# Side-chain swaps in a nanobody designed against a Sphingomonas DUF1871 protein

The target was a DUF1871 family protein from Sphingomonas, or possibly one domain of it.

Target sequence: MIPKLEAIKHLFLHEWDPIGVVEFPEAADEYDSYALRVFTALHSGATEQDIADYLTWLELDHMGLSVSSGRSEAIACKVIEIHASVPSA

The site was mostly helical, with aromatic residues (Y34, Y54, W57), acidic ones (D50, D53, D61, E73) and a short loop (G45–T47). The binder was a 121-residue nanobody.

Starting sequence: QVQLQESGGGLVQPGGSLRLSCAASGRGFSTRTASWFRQAPGKEREFVATAFATGALTFYADSVQGRFTVSRDNAKNTVYLQMNSLKPEDTAVYYCAIAPKKYTPGGYDYWGQGTQVTVSS

Backbone model:
């Protein structure tokens, strides 16, 4: 278990959740691959803006959704807070 | 104003490799998402890969995942596409494109003229 990664997974499922799957336990891992990519990228120097743009890209181009104003930015901000305050291991 | 020039295309056998480069002139490259697209004859242009501003995050179309690697060198204003295990289906004109400072609906601000990749046995 990696606390920082688990915090990002929790954030994506409970606060980002652009598809709306949080109420379905069988889909609880829906965003885990995205959380892992973000976790890895933080250790490679990804900025808050990189993360916001990635989340927007996922909503628009991967999931085919309309982008909610400000959501990607808000979630990216919380990812950076997690990165600063939650241990990697 | 940004101008983009692709290079590195050519003819290659299936299973081979090519490395495409896209050189950007102008300011602001290091703060912008850079992407690769391709267009085969008679088909619509399709997304291939994206490198977000620092290059620390990337994304790939399912059809190229695991075979292609996008990277960038912001000091040289250049984005690259390493293409391995090439298949005839990868035959297309490859374009690079630069997004607005924030990625938004409505597409990319600047496009290159394209470079031909042909995979033929």

Numbering runs sequentially along each chain and follows no antibody scheme. All structures and binding effects described here were computed, not measured. Each mutant was compared with the parent sequence, meaning the best design up to that point, and all swaps were in the binder.

## 1. T54→H, T58→F, F59→Y

These CDR2 swaps reduced predicted binding, and the mutant could not be placed reliably. In the parent, T54 had hydrogen-bonded to target D50, T58 had grazed target Y54, and F59 had rested against target W57, L58 and H62. Every replacement was larger, so crowding was one possible cause.

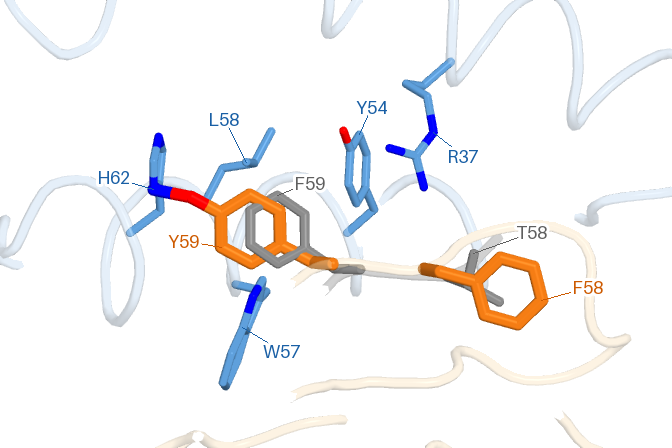
F59→Y and T58→F near target R37, Y54, W57 and H62, with old side chains gray, new ones orange and target residues blue. Here and below, any dashes link polar atoms that lie close in one sampled model; the description keeps to bonds found in a majority of the models.

## 2. T50→I, K101→R

Predicted binding improved greatly with this pair. In CDR2, T50 had only brushed target W57, whereas I50 packed against it, as suits a nonpolar side chain beside an indole ring. CDR3 residue 101 stayed at the fringe of target D53. Isoleucine was thus the likelier contributor, though it was not tested alone. This mutant became the parent sequence.

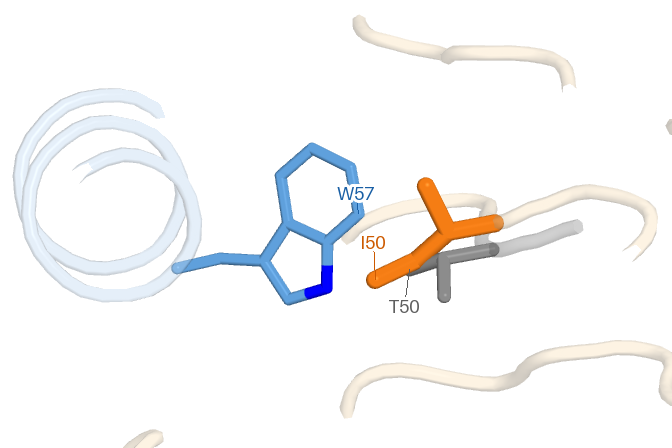
T50→I beside target W57.

## 3. A56→I, Y103→R

The modelled interface deteriorated sharply. In CDR2, I56 added contacts with target A41 and G45. In CDR3, R103 formed a salt bridge with target D61 but gave up the tyrosine's packing on target D53 and W57, and binder K102 lost its salt bridge to target E73. The new charge pair apparently could not make up for these losses.

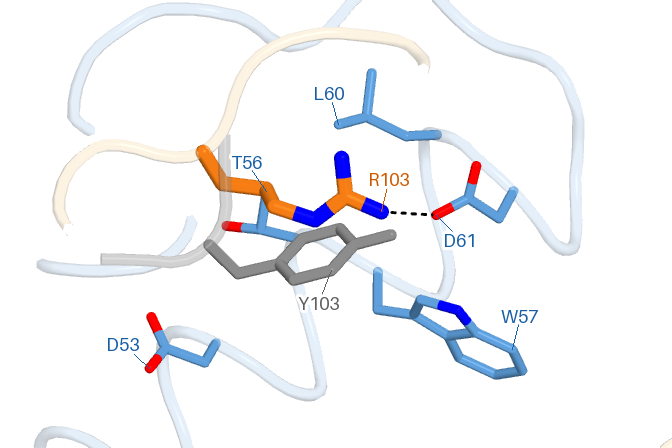
Y103→R with target D53, T56, W57, L60 and D61.

## 4. L57→Q, F59→H

This mutant was predicted to bind far more weakly and had no dependable pose. L57 had lain against target R37, A41 and Y54, and F59 against target R37, W57 and H62. Making both more polar probably undermined this hydrophobic part of CDR2.

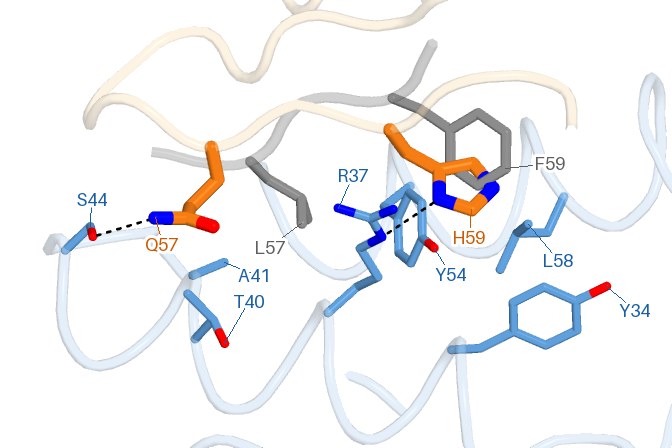
F59→H and L57→Q near target Y34, R37, A41 and Y54.

## 5. T54→S, A56→K, P105→G

Together, these swaps improved predicted binding. S54 kept threonine's backbone and side-chain hydrogen bonds to target D50, suggesting that the methyl group was dispensable. The longer K56 reached target G45 as well as S44 and A46, while G105 in CDR3 gave up proline's packing on target L60. No swap could be credited individually, and all three entered the parent sequence.

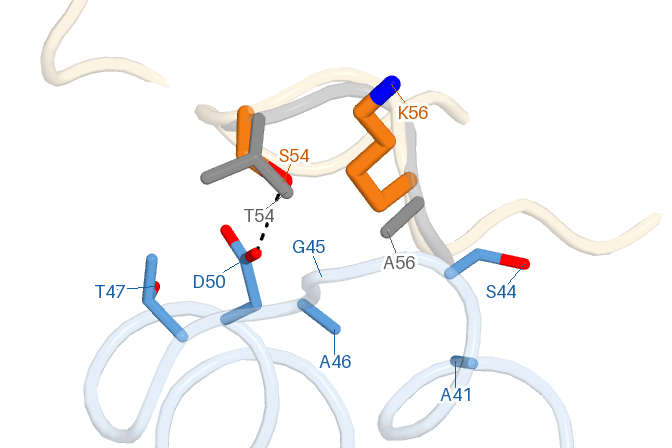
A56→K and T54→S beside target S44, G45, A46 and D50.

## 6. T58→V, Y103→F, G105→P

Predicted binding fell. F103 retained the ring contacts with target D53, T56 and W57 but, lacking a hydroxyl, lost the hydrogen bond to target D61. That loss may have outweighed a new backbone hydrogen bond from V58 to target R37. The restored proline only skimmed target L60.

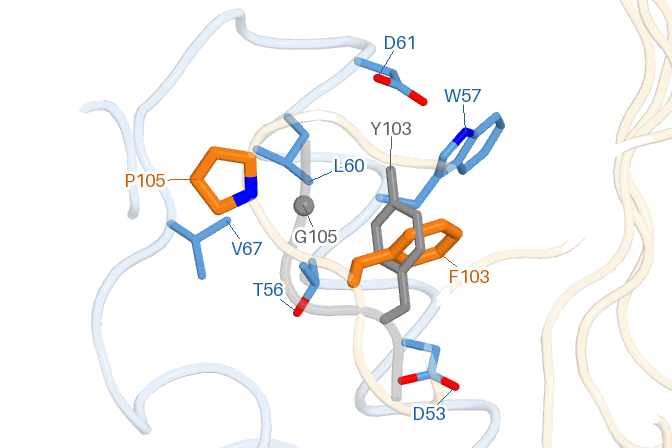
Y103→F and G105→P with target T56, W57, L60 and D61.

## 7. S54→H, G105→M

A large drop in predicted binding followed, and no reliable complex emerged. An imidazole may have been too bulky to reproduce serine's hydrogen bonding to target D50. Methionine also added bulk near target T56 and L60, so the cause remained ambiguous.

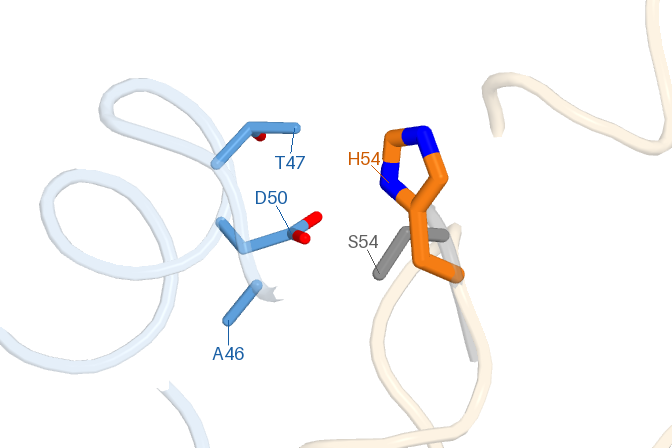
S54→H near target A46, T47 and D50.

## 8. F52→V, F59→L

The modelled interface deteriorated markedly. V52 in CDR2 kept contact with target D50 and Y54 but no longer reached D53 or W57. L59 touched target W57 and L58, losing Y34, Y54 and H62. The binder also shifted, suggesting that the broad rings had helped set its position.

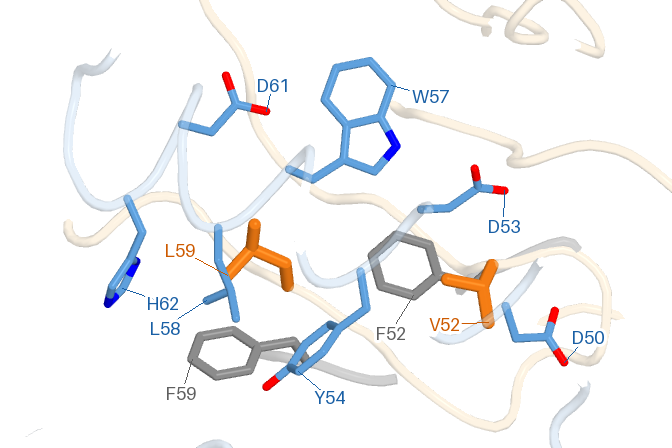
F59→L and F52→V with target D53, Y54, W57 and H62.

## 9. F52→L, G106→L

Predicted binding was greatly reduced, with no trustworthy pose. Leucine, although hydrophobic, may not have covered target D50, D53, Y54 and W57 as the flat F52 ring had. G106 had made no stable target contact, but replacing it could have restricted the CDR3 backbone.

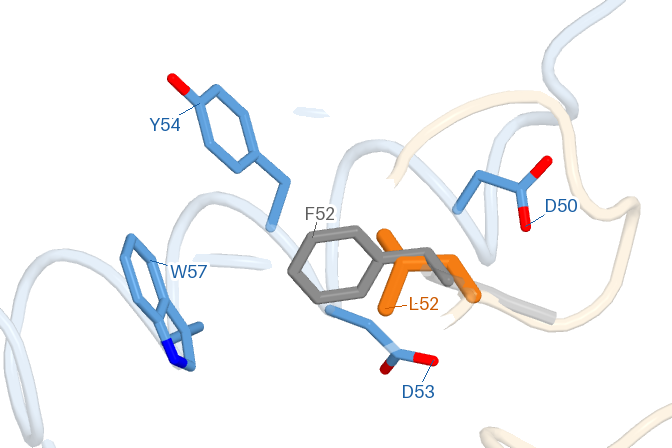
F52→L with target D50, D53, Y54 and W57.

## 10. F52→R, S54→Q

The mutant was predicted to bind much more weakly, and its placement was uncertain. Arginine might have complemented target D50 and D53, but it removed the ring lying against target Y54 and W57. Glutamine was perhaps too long to hydrogen-bond to D50 as serine had.

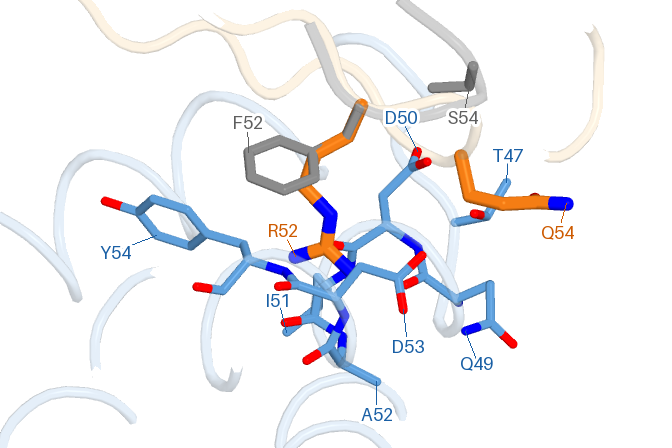
F52→R and S54→Q, laid onto the parent's pose, near target D50, D53 and Y54.

## 11. T33→K, A53→K

These swaps cut predicted binding severely and left no credible pose. T33 in CDR1 had sat at the edge of target D53, and the backbone of A53 in CDR2 had hydrogen-bonded to target D50. Despite the nearby acids, there may have been too little room for long, charged side chains.

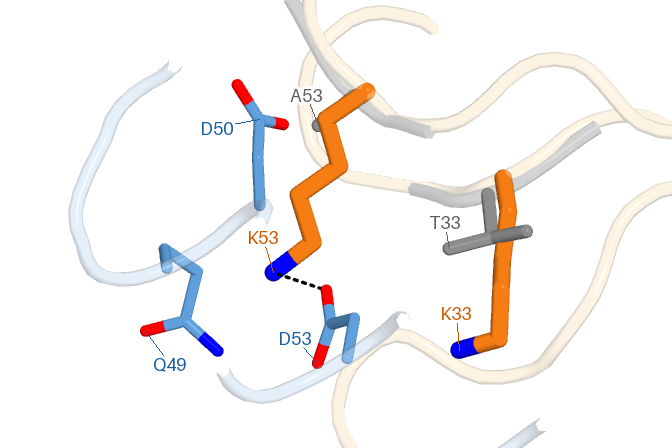
A53→K and T33→K near target Q49, D50 and D53.

## 12. I50→V, Y103→H

The modelled interface became much poorer. V50 still packed against target W57, but H103 held none of the tyrosine's contacts with target D53, T56, W57 or D61. Binder K102 also lost its salt bridge to target E73. The smaller, more polar ring at 103 was the more plausible cause.

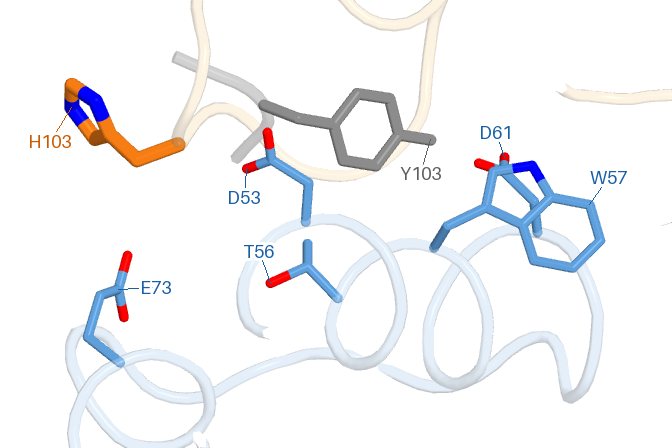
Y103→H with target D53, T56, W57 and D61.

## 13. S54→A, L57→V

Predicted binding dropped steeply, and the mutant could not be positioned with confidence. Alanine removed the hydroxyl that bonded to target D50. Valine shortened a side chain that had spanned target R37, A41, D50, I51 and Y54. Either loss could have been responsible.

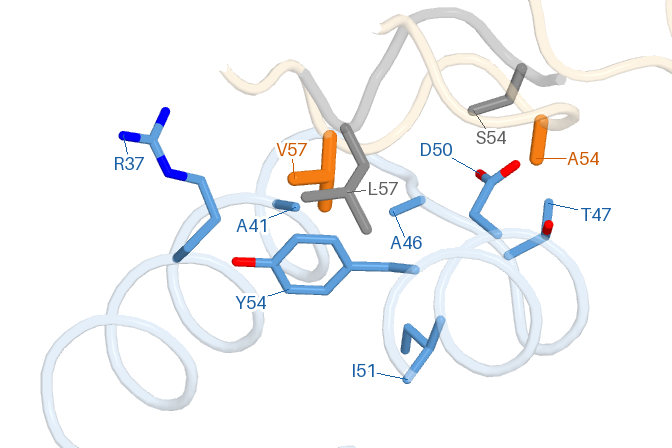
L57→V and S54→A, laid onto the parent's pose, near target A41, D50, I51 and Y54.

## 14. T33→I, K102→H

This mutant was predicted to bind more tightly. H102 exchanged the lysine's salt bridge to target E73 for packing and a hydrogen bond with target Q49, while I33 lightly touched target D53 and W57. Elsewhere, binder Y108 gained a hydrogen bond to target W57 and Y103 packed against target D61, so part of the benefit may have been indirect. Both swaps were carried into the parent sequence.

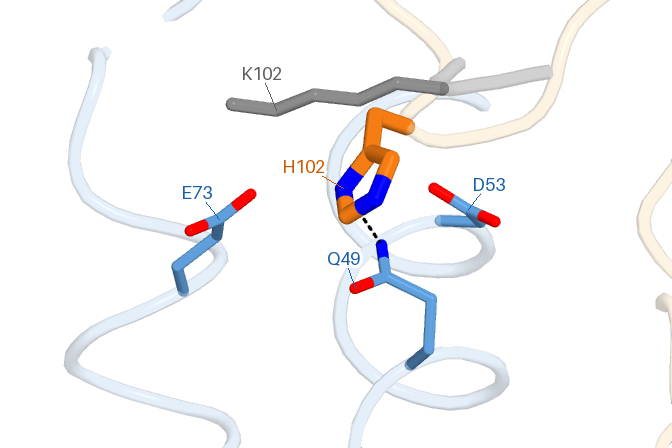
K102→H with target Q49, D53 and E73.

## 15. K56→H, H102→Q, Y103→D

Predicted binding was strongly reduced. H56 gained a hydrogen bond to the backbone of target S44, but Q102 lost hold of target Q49 and D103 made no lasting contact. Besides removing the ring, aspartate brought a negative charge near target D53 and D61, which probably repelled it.

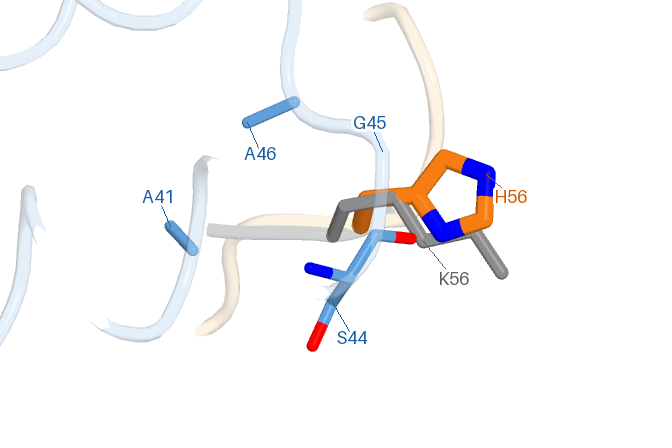
K56→H beside target A41, S44, G45 and A46.

## 16. F59→W, H102→N, T104→L

The modelled interface deteriorated. W59 kept most of phenylalanine's contacts, losing target R37, and L104 in CDR3 remained peripheral. N102 did not engage target Q49, while binder Y103 and Y108 lost hydrogen bonds to target D53 and W57, respectively. The decline may therefore have come largely from a loosened CDR3.

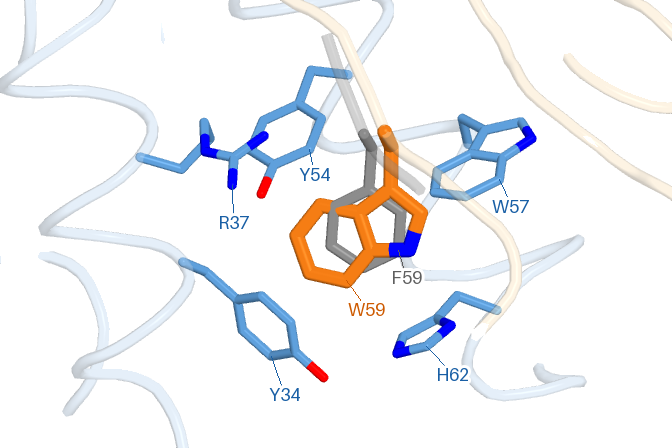
F59→W with target Y34, R37, Y54, W57 and H62.

## 17. G28→T, Y103→F

The pair lowered predicted binding. CDR1 residue 28 had no consistent target contact before or after. F103 kept its packing on target D53, T56 and W57 but lost the hydrogen bonds to D53 and D61, and binder H102 disengaged from target Q49. As in mutant 6, this pointed to a role for the tyrosine hydroxyl.

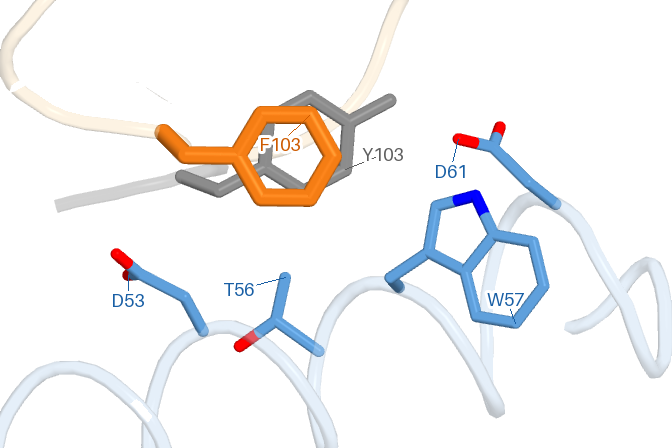
Y103→F with target D53, T56, W57 and D61.

## 18. F52→Y, F59→D, Y108→G

Far weaker binding was predicted for this mutant. Y52 preserved the phenylalanine's contacts. D59 formed a salt bridge with target R37 but abandoned target Y34, Y54, W57 and H62, and G108 in CDR3 lost the hydrogen bond to W57. Removing these two rings probably cost more than the salt bridge returned.

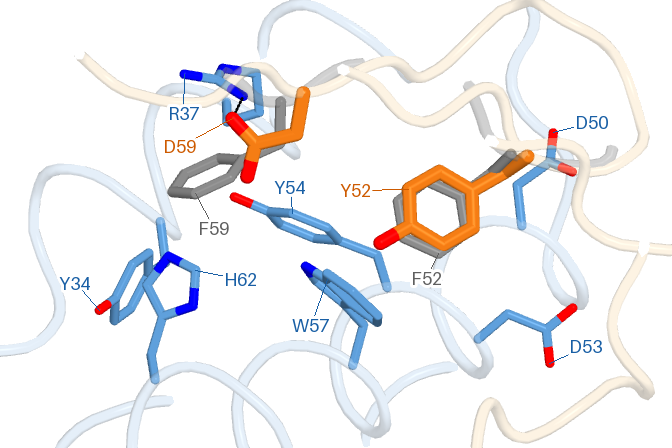
F59→D and F52→Y with target Y34, R37, D50, Y54 and W57.

## 19. F52→K, L57→F

Predicted binding declined heavily, and no convincing pose was found. Lysine removed the ring that had packed on target Y54 and W57, while phenylalanine may have overfilled leucine's place between target R37, A41 and Y54.

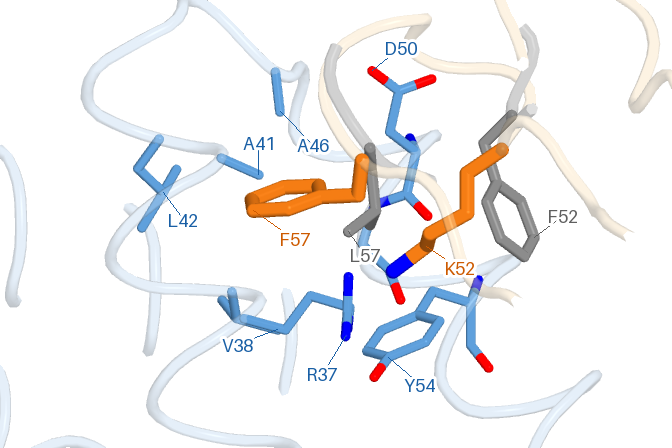
L57→F and F52→K, laid onto the parent's pose, near target R37, A41, D50 and Y54.

## What the predictions favored

The best design was mutant 14, which carried T33→I, T50→I, T54→S, A56→K, K101→R, K102→H and P105→G. Its interface was modelled with confidence, and it was predicted to bind far more tightly than the starting nanobody.

Final sequence: QVQLQESGGGLVQPGGSLRLSCAASGRGFSTRIASWFRQAPGKEREFVAIAFASGKLTFYADSVQGRFTVSRDNAKNTVYLQMNSLKPEDTAVYYCAIAPRHYTGGGYDYWGQGTQVTVSS

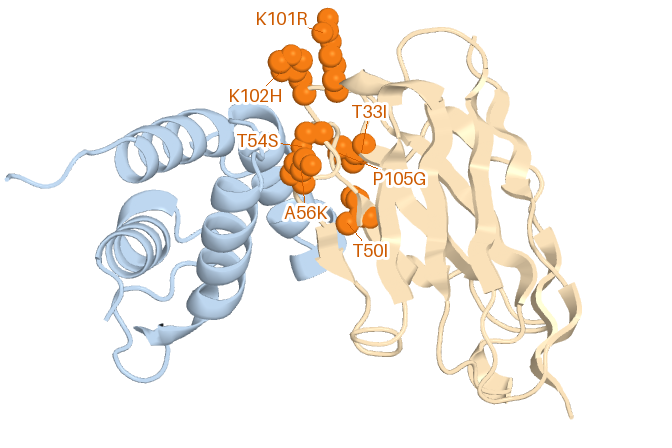
The final complex, with the target pale blue, the binder pale orange and side chains that differ from the start as orange spheres.

Because swaps were always combined, preferences at single positions were inferred. The predictions favored nonpolar cover of the surface around target Y54 and W57, supplied by phenylalanines at binder positions 52 and 59, leucine at 57, isoleucine at 50 and framework F47. Around that core, they favored a small hydroxyl side chain at 54 for target D50, and tyrosine at 103, whose ring lay on target W57 while its hydroxyl reached D61. At the rim, the best design had lysine at 56 against the target loop, histidine at 102 against target Q49, and tyrosine at 108 bonded to target W57.

The predictions disfavored mutants that shrank or charged the rings at 52, 59 and 103, replaced L57, enlarged residue 54 or removed a hydroxyl at 54 or 103. Although the site was acidic, neither added positive charge in the core nor a new salt bridge compensated for lost aromatic packing in the models.